The target is a nucleoside phosphorylase from Actinomycetes.

Target sequence: MFLEELIAMGARKLVAVGGAGTLVPELVLGHAVVVDSAVRDEGTSFHYLPPGRITEADPHGVDVLSRILDEAAVPYVVGRSWTTDAIYRETRTRVDRRRAEGCLVVEMEASAFIAVARYRADLGVRFAQLLLAADSLAGEAWEHRGWTTARQAREGLFQLAARAALAL

Starting binder sequence: NKSLLKFSESHIIVDFPNPPKINIEAVLDAIGEAYRILMEEAEKSDDDDKDKIFRIVVKAGGEQILVILSVSN

This is the structural model for those sequences.
Amino acid sequence: MFLEELIAMGARKLVAVGGAGTLVPELVLGHAVVVDSAVRDEGTSFHYLPPGRITEADPHGVDVLSRILDEAAVPYVVGRSWTTDAIYRETRTRVDRRRAEGCLVVEMEASAFIAVARYRADLGVRFAQLLLAADSLAGEAWEHRGWTTARQAREGLFQLAARAALAL
Amino acid sequence: NKSLLKFSESHIIVDFPNPPKINIEAVLDAIGEAYRILMEEAEKSDDDDKDKIFRIVVKAGGEQILVILSVSN
Repeated sequence: MFLEELIAMGARKLVAVGGAGTLVPELVLGHAVVVDSAVRDEGTSFHYLPPGRITEADPHGVDVLSRILDEAAVPYVVGRSWTTDAIYRETRTRVDRRRAEGCLVVEMEASAFIAVARYRADLGVRFAQLLLAADSLAGEAWEHRGWTTARQAREGLFQLAARAALAL
Repeated sequence: NKSLLKFSESHIIVDFPNPPKINIEAVLDAIGEAYRILMEEAEKSDDDDKDKIFRIVVKAGGEQILVILSVSN
């Protein structure tokens, strides 16, 4: 998946939804995560932004997603992701470092998406990202919406992300 | 509004060629239908990453191009 290709096609309001591994079990169980920052443990973001460990998401995207989730009474946290291109190297030492940096979840795209969106902000690009803690998608935080399976929870959160994209 | 869907190899395009009548509910319904189609195709796969990356591109004649991405675990 290539954000640059979509932007070249004229896309300007972009929302990403995806699963993520949980780094802090007490904070993300039964919650969606609205990404407000990401640790850049991958190479792509360095082609777009100056060197640095962390990149910040567009606060407008965070605000829009948060509002949509609040209006839907969906439990969520706003937080940092660890973006890595080497998921099989999630050693205890690396996990401890990322948790100390405030990372709630781990996945493979967030810091690259943020970097591309920030690089293309002069074109009016807006970006938001919603992550789903994979091991908590069934039966609990979602039951009052009829989201009793992981698939139902993913579909429901996807439709809320669609509302957010329209509101960016 | 299945008639508004255009399929490519990597994404579904929802195209509203007459923008003055864009109804938010119709857009959300079309996006939901596109998502359900993509999920049905993913269920036919026995790959562990069934939540494959999808692209739903919404095009409105008024330049409002929306992209919703579903990123695999």

The structures and binding effects described here were all predicted by computation, not measured.

## Trial 1: L66F and L69Q

Predicted affinity fell with L66F and L69Q together. Both positions lie in binder strand 3, where L66 had rested against target K13 and L166, and L69 had touched A16 while forming backbone hydrogen bonds with V15 and V17. The variant could not be placed reliably, so either added bulk or added polarity may have been responsible.

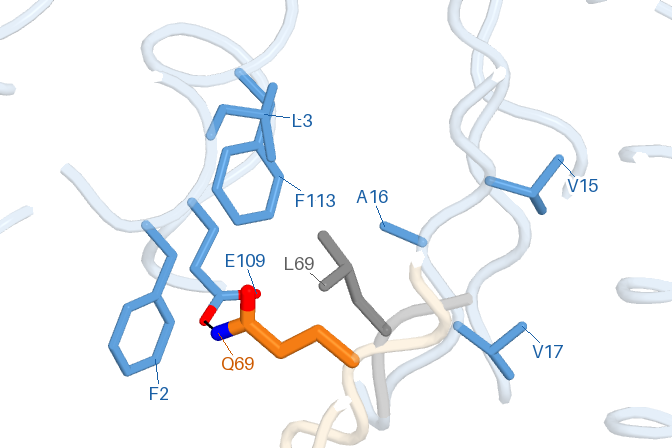
Binder L69Q near target V15, A16 and V17, with the old side chain gray, the new one orange and target residues blue. Each close-up shows one of several predicted models, with close polar atoms joined by dashes; a bond that most other predictions lack is treated as absent in the text.

## Trial 2: R55I

R55I was expected to hurt binding. In binder strand 2, R55 had formed a salt bridge with target E5 and leaned on L6. Isoleucine cannot pair with a charge, which may explain why this variant had no dependable binding geometry.

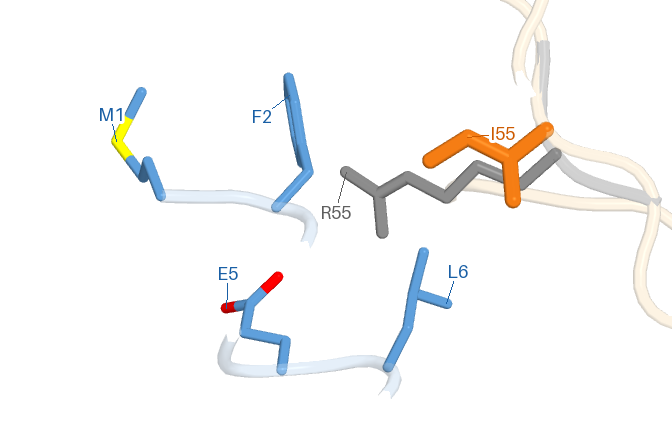
Binder R55I beside target F2, E5 and L6.

## Trial 3: I24L

With I24L, in binder helix 1, predicted affinity decreased. I24 had only grazed target L166, and the leucine variant's position was uncertain. So slight a contact does not explain the loss.

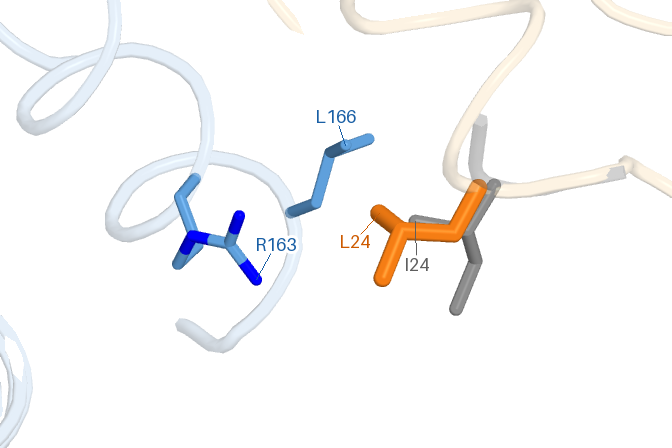
Binder I24L near target R163 and L166.

## Trial 4: L28V

L28V lowered predicted affinity. From binder helix 1, L28 had lain against target A162, R163 and L166. No convincing complex emerged with valine, which is shorter and less suited to helices, and perhaps could not span this patch.

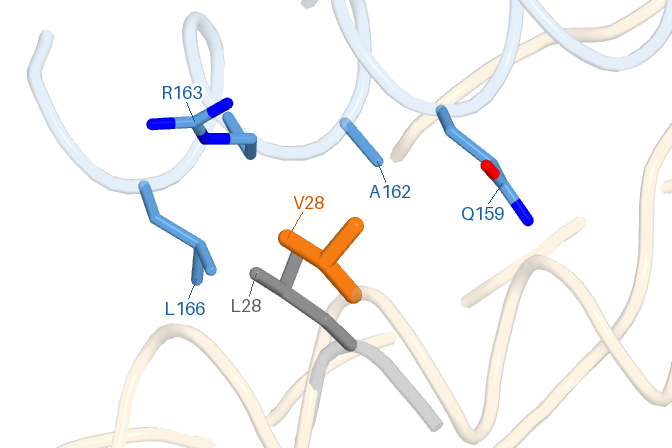
Binder L28V facing target A162, R163 and L166.

## Trial 5: I53M and V67K

The pair I53M and V67K was expected to hurt. I53, in binder strand 2, had merely brushed target E109, whereas V67 sat among L6, A11 and L14, its backbone bonded to K13 and V15. The variant's placement was unreliable. Burying lysine among nonpolar groups is a plausible cause, though it was not tested alone.

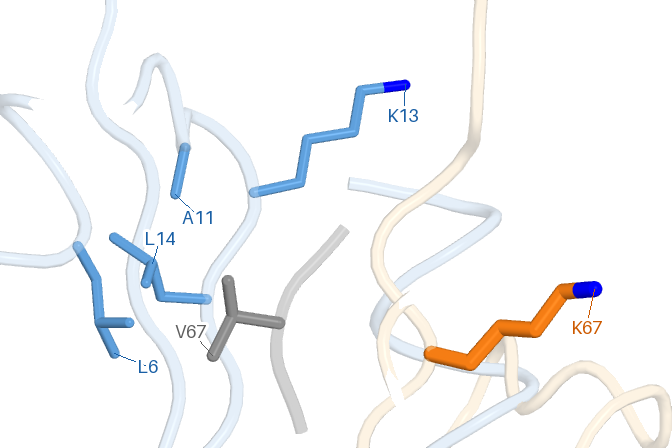
Binder V67K, overlaid on the earlier design's pose, with target L6, A11, K13 and L14.

## Trial 6: I24E

Predicted affinity was essentially unchanged by I24E, and the starting design remained the current lead. Glutamate made fuller contact with target L166 than isoleucine had, with no evident benefit. The contacts leave unexplained why a charge was tolerated here when leucine was not.

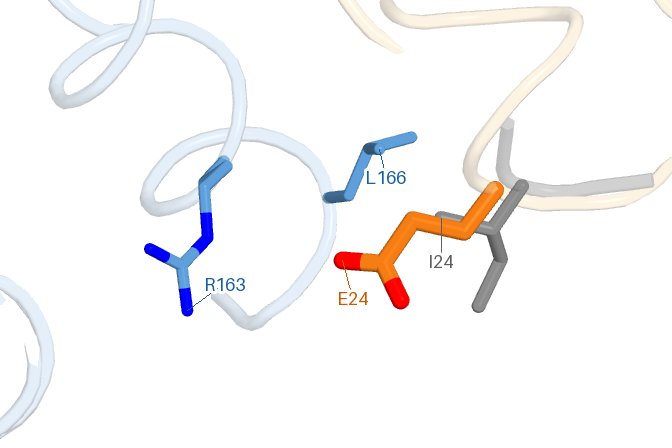
Binder I24E near target R163 and L166.

## Trial 7: L28V and V67L

Combining L28V with V67L decreased predicted affinity. Neither the helix contact with target A162, R163 and L166 nor the strand contact with L6, A11 and L14 could be confirmed in the uncertain model. Since L28V had been unfavorable alone, this revealed little about V67L.

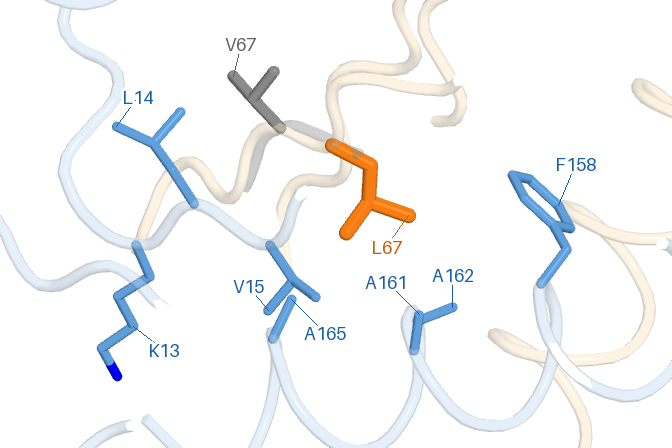
Binder V67L with target K13, L14 and V15.

## Trial 8: Y35I, V71D and N73D

Predicted affinity dropped when Y35I, V71D and N73D were made together. Binder Y35 had covered target E155 and F158, V71 had touched F113 and hydrogen-bonded to the V17 backbone, and the loop residue N73 had bonded to the G19 backbone. No trustworthy arrangement remained. Losing the aromatic ring or bringing in acidic groups, which are costly to bury, could each account for this.

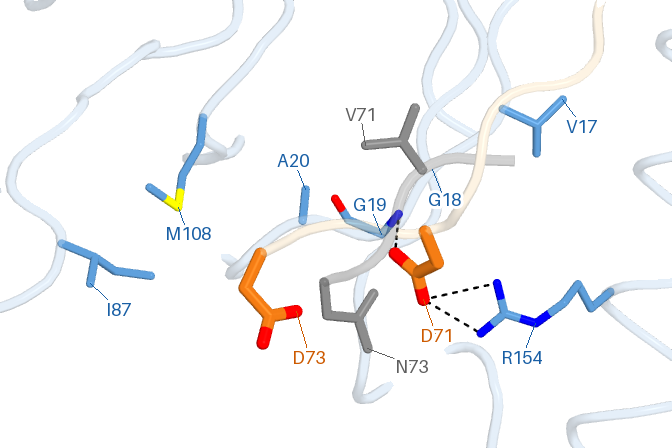
Binder V71D and N73D near target V17, G18 and G19.

## Trial 9: L28Y and E43A

L28Y with E43A was expected to hurt binding. In binder helix 1, alanine removed the charge that had paired with target R151, while tyrosine put a large ring where leucine had fitted against A162, R163 and L166. The complex was too uncertain to separate these effects.

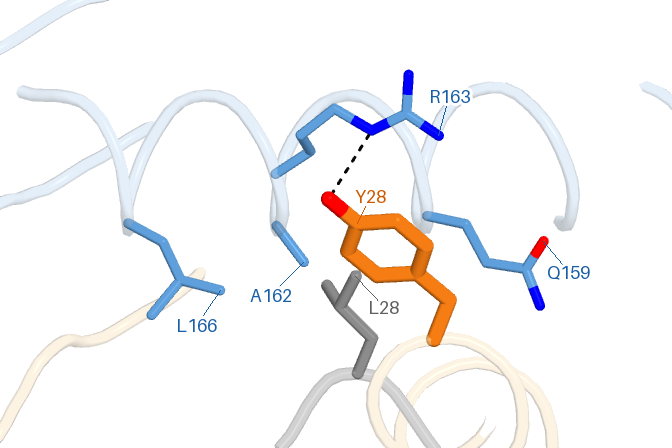
Binder L28Y facing target A162, R163 and L166.

## Trial 10: L28I, I56L and N73T

The substitutions L28I, I56L and N73T reduced predicted affinity. They altered the binder side chains meeting target L166, F158 and G19, respectively, and left no well-defined complex. Leucine and isoleucine differ only in branching, so shape may matter here, although the shorter threonine could equally have been responsible.

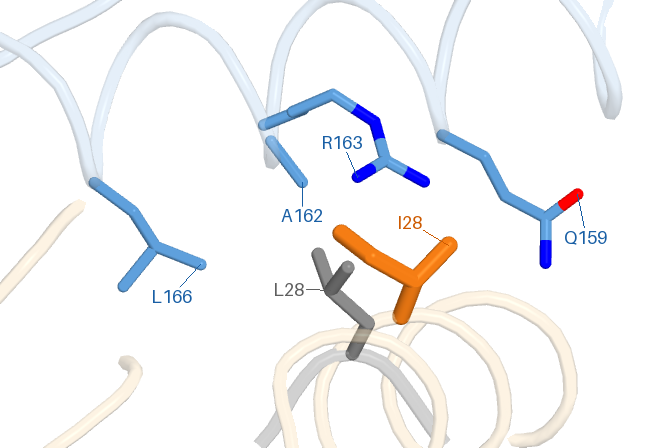
Binder L28I beside target A162, R163 and L166.

## Trial 11: S70V

Predicted affinity rose with S70V, and this variant became the current lead. In binder strand 3, serine had scarcely reached target V17, whereas valine packed against F158. Valine favors strands and offers a nonpolar surface to the aromatic ring, which probably explains the gain. Elsewhere, binder I24 settled against target L166, and I31 lost contact with A162.

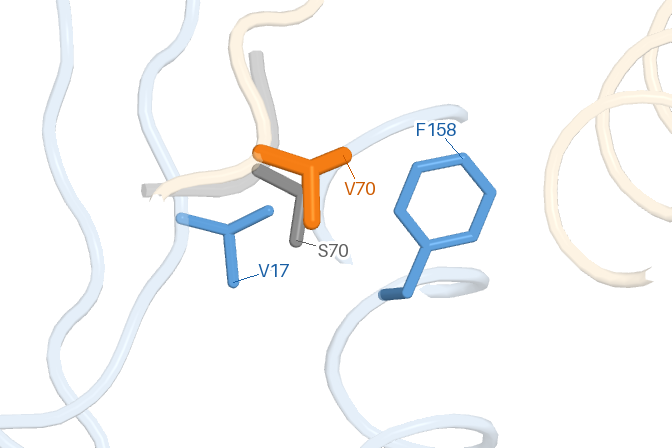
Binder S70V with target V17 and F158.

## Trial 12: L69Y

L69Y left predicted affinity about level and was not kept. Like leucine, the binder's tyrosine touched target A16 and F113 and maintained the backbone bonds to V15 and V17. It also reached L3 and L6 and hydrogen-bonded to the L3 backbone. There was evidently room for a ring, but the extra contacts brought no clear advantage.

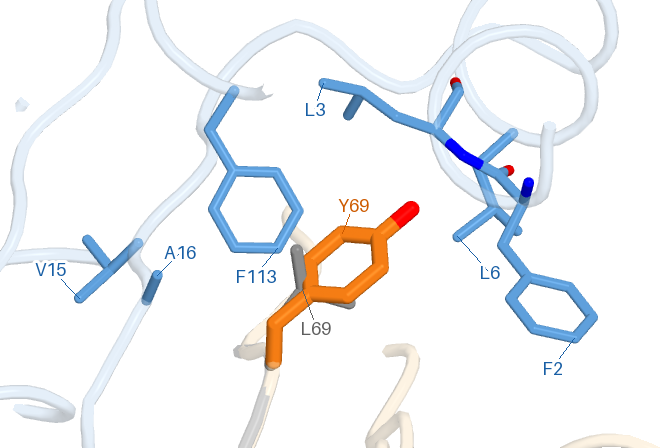
Binder L69Y among target L3, L6, A16 and F113.

## Trial 13: L28T, R36Y and L69K

Predicted affinity fell sharply with L28T, R36Y and L69K. The binder lost its leucine against target A162, R163 and L166, gave up the arginine that paired with E155, and gained a charge at the nonpolar site by A16 and F113. Any of these might have left the variant without a credible binding mode.

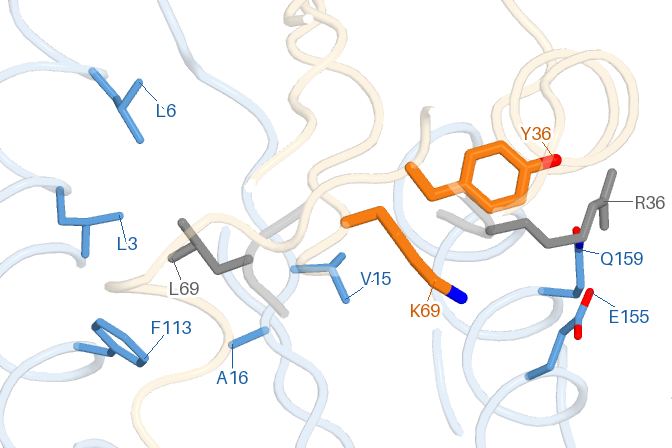
Binder L69K and R36Y, overlaid on the earlier design's pose, near target A16, F113 and E155.

## Trial 14: F54Y and L69I

Together, F54Y and L69I were expected to help, and both entered the current lead. Position 54, in binder strand 2, made no lasting target contact with either ring. I69 kept leucine's contacts and added target F2, L3 and L6, although binder V67 lost L6 and I68 lost A165. A strand-favoring isoleucine fitting this nonpolar pocket is the likelier explanation, but an indirect contribution from F54Y cannot be excluded.

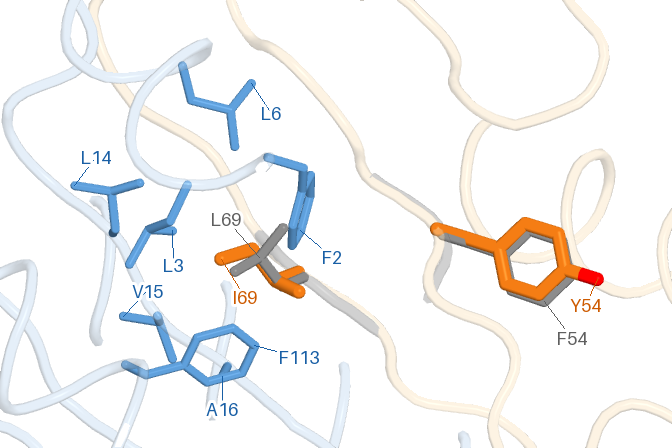
Binder L69I and F54Y, with target F2, L3, L6, A16 and F113.

## Trial 15: R55K and I56M

R55K and I56M produced a large decrease in predicted affinity. In the current lead, binder R55 lay against target F2 and L6, no longer paired with E5, and I56 touched F158. The variant could not be positioned with confidence. Retaining the positive charge was not enough, and two flexible replacements may have supported the strand's packing poorly.

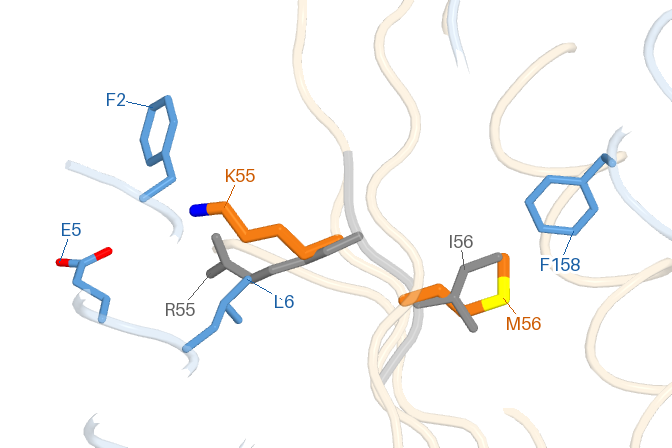
Binder R55K and I56M near target F2, E5, L6 and F158.

## Trial 16: V27I, R55I and L66V

Predicted affinity increased with V27I, R55I and L66V, and all three joined the current lead. Each kept its target partners: L166 for I27, F2 and L6 for I55, and K13, A165 and L166 for V66. Binder F7 gained contact with target F2, while I69 lost F113. Closer nonpolar fit may have helped, but no substitution can be credited individually.

R55I alone had been unfavorable in trial 2. By now the arginine had no salt bridge to lose, which may explain why its replacement was tolerated.

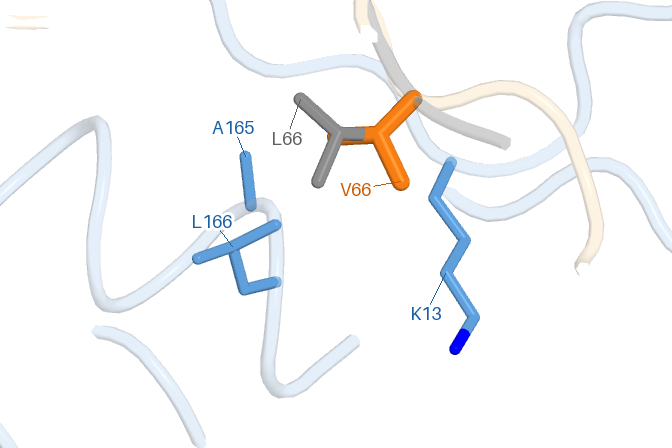
Binder L66V against target K13, A165 and L166.

## Trial 17: G32M and S72H

G32M and S72H made little difference to predicted affinity and were not carried forward. In binder helix 1, glycine had only skimmed target F158 and Q159, while methionine packed against both and E155. Binder I56 lost its contact with F158, possibly offsetting that gain. Position 72, in strand 3, had no persistent target contact before or after.

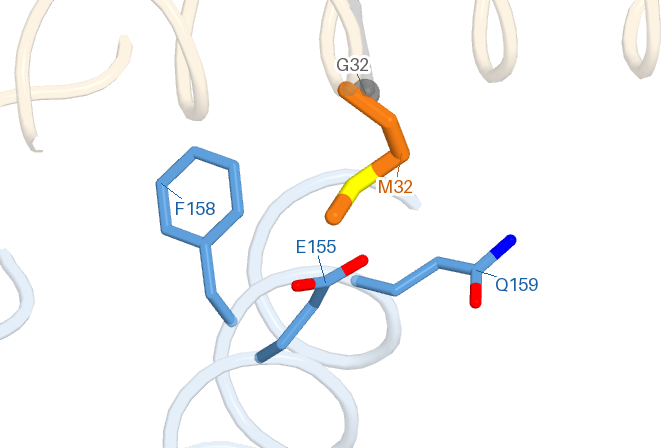
Binder G32M with target E155, F158 and Q159.

## What the predictions favor

The best design came from trial 16 and carried V27I, F54Y, R55I, L66V, L69I and S70V. Its interface was modelled with confidence, and its predicted affinity was far above that of the starting design.

Final binder sequence: NKSLLKFSESHIIVDFPNPPKINIEAILDAIGEAYRILMEEAEKSDDDDKDKIYIIVVKAGGEQIVVIIVVSN

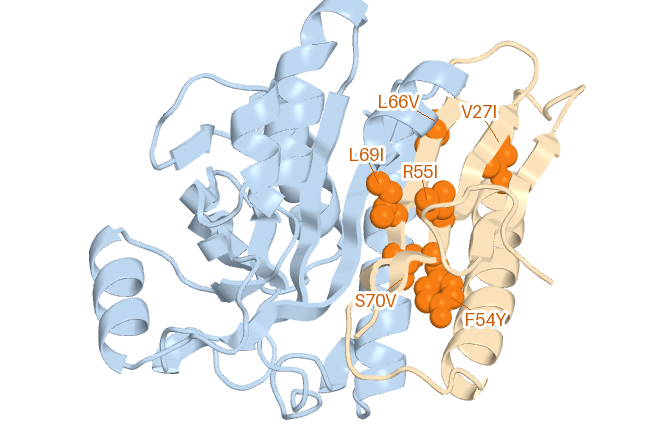
The final complex, with the target pale blue, the binder pale orange and side chains that differ from the start as orange spheres.

The predictions favor a binder strand that pairs with the target's backbone from R12 to V17, using positions 65, 67, 69 and 71, and carries branched nonpolar side chains on both faces. On one face, V67 and I69, joined by neighboring I55, meet target F2, L3, L6, L14 and A16. On the other, V66, I68 and V70 meet F158, A165 and L166. Valine at 70 was the only gain traced to a single substitution.

Binder helix 1 completes the nonpolar cover with I27, L28, I31 and Y35, while E25 and R36 form salt bridges to target R163 and E155. Leucine is the safest choice at 28, since every variant replacing it fared worse.

The predictions argue against charged or strongly polar side chains at 67, 69 and 71, although these were only tried alongside other substitutions. They also counsel against removing an intact salt bridge, and give no reason to add bulk at 32 or 69 merely to make more contacts.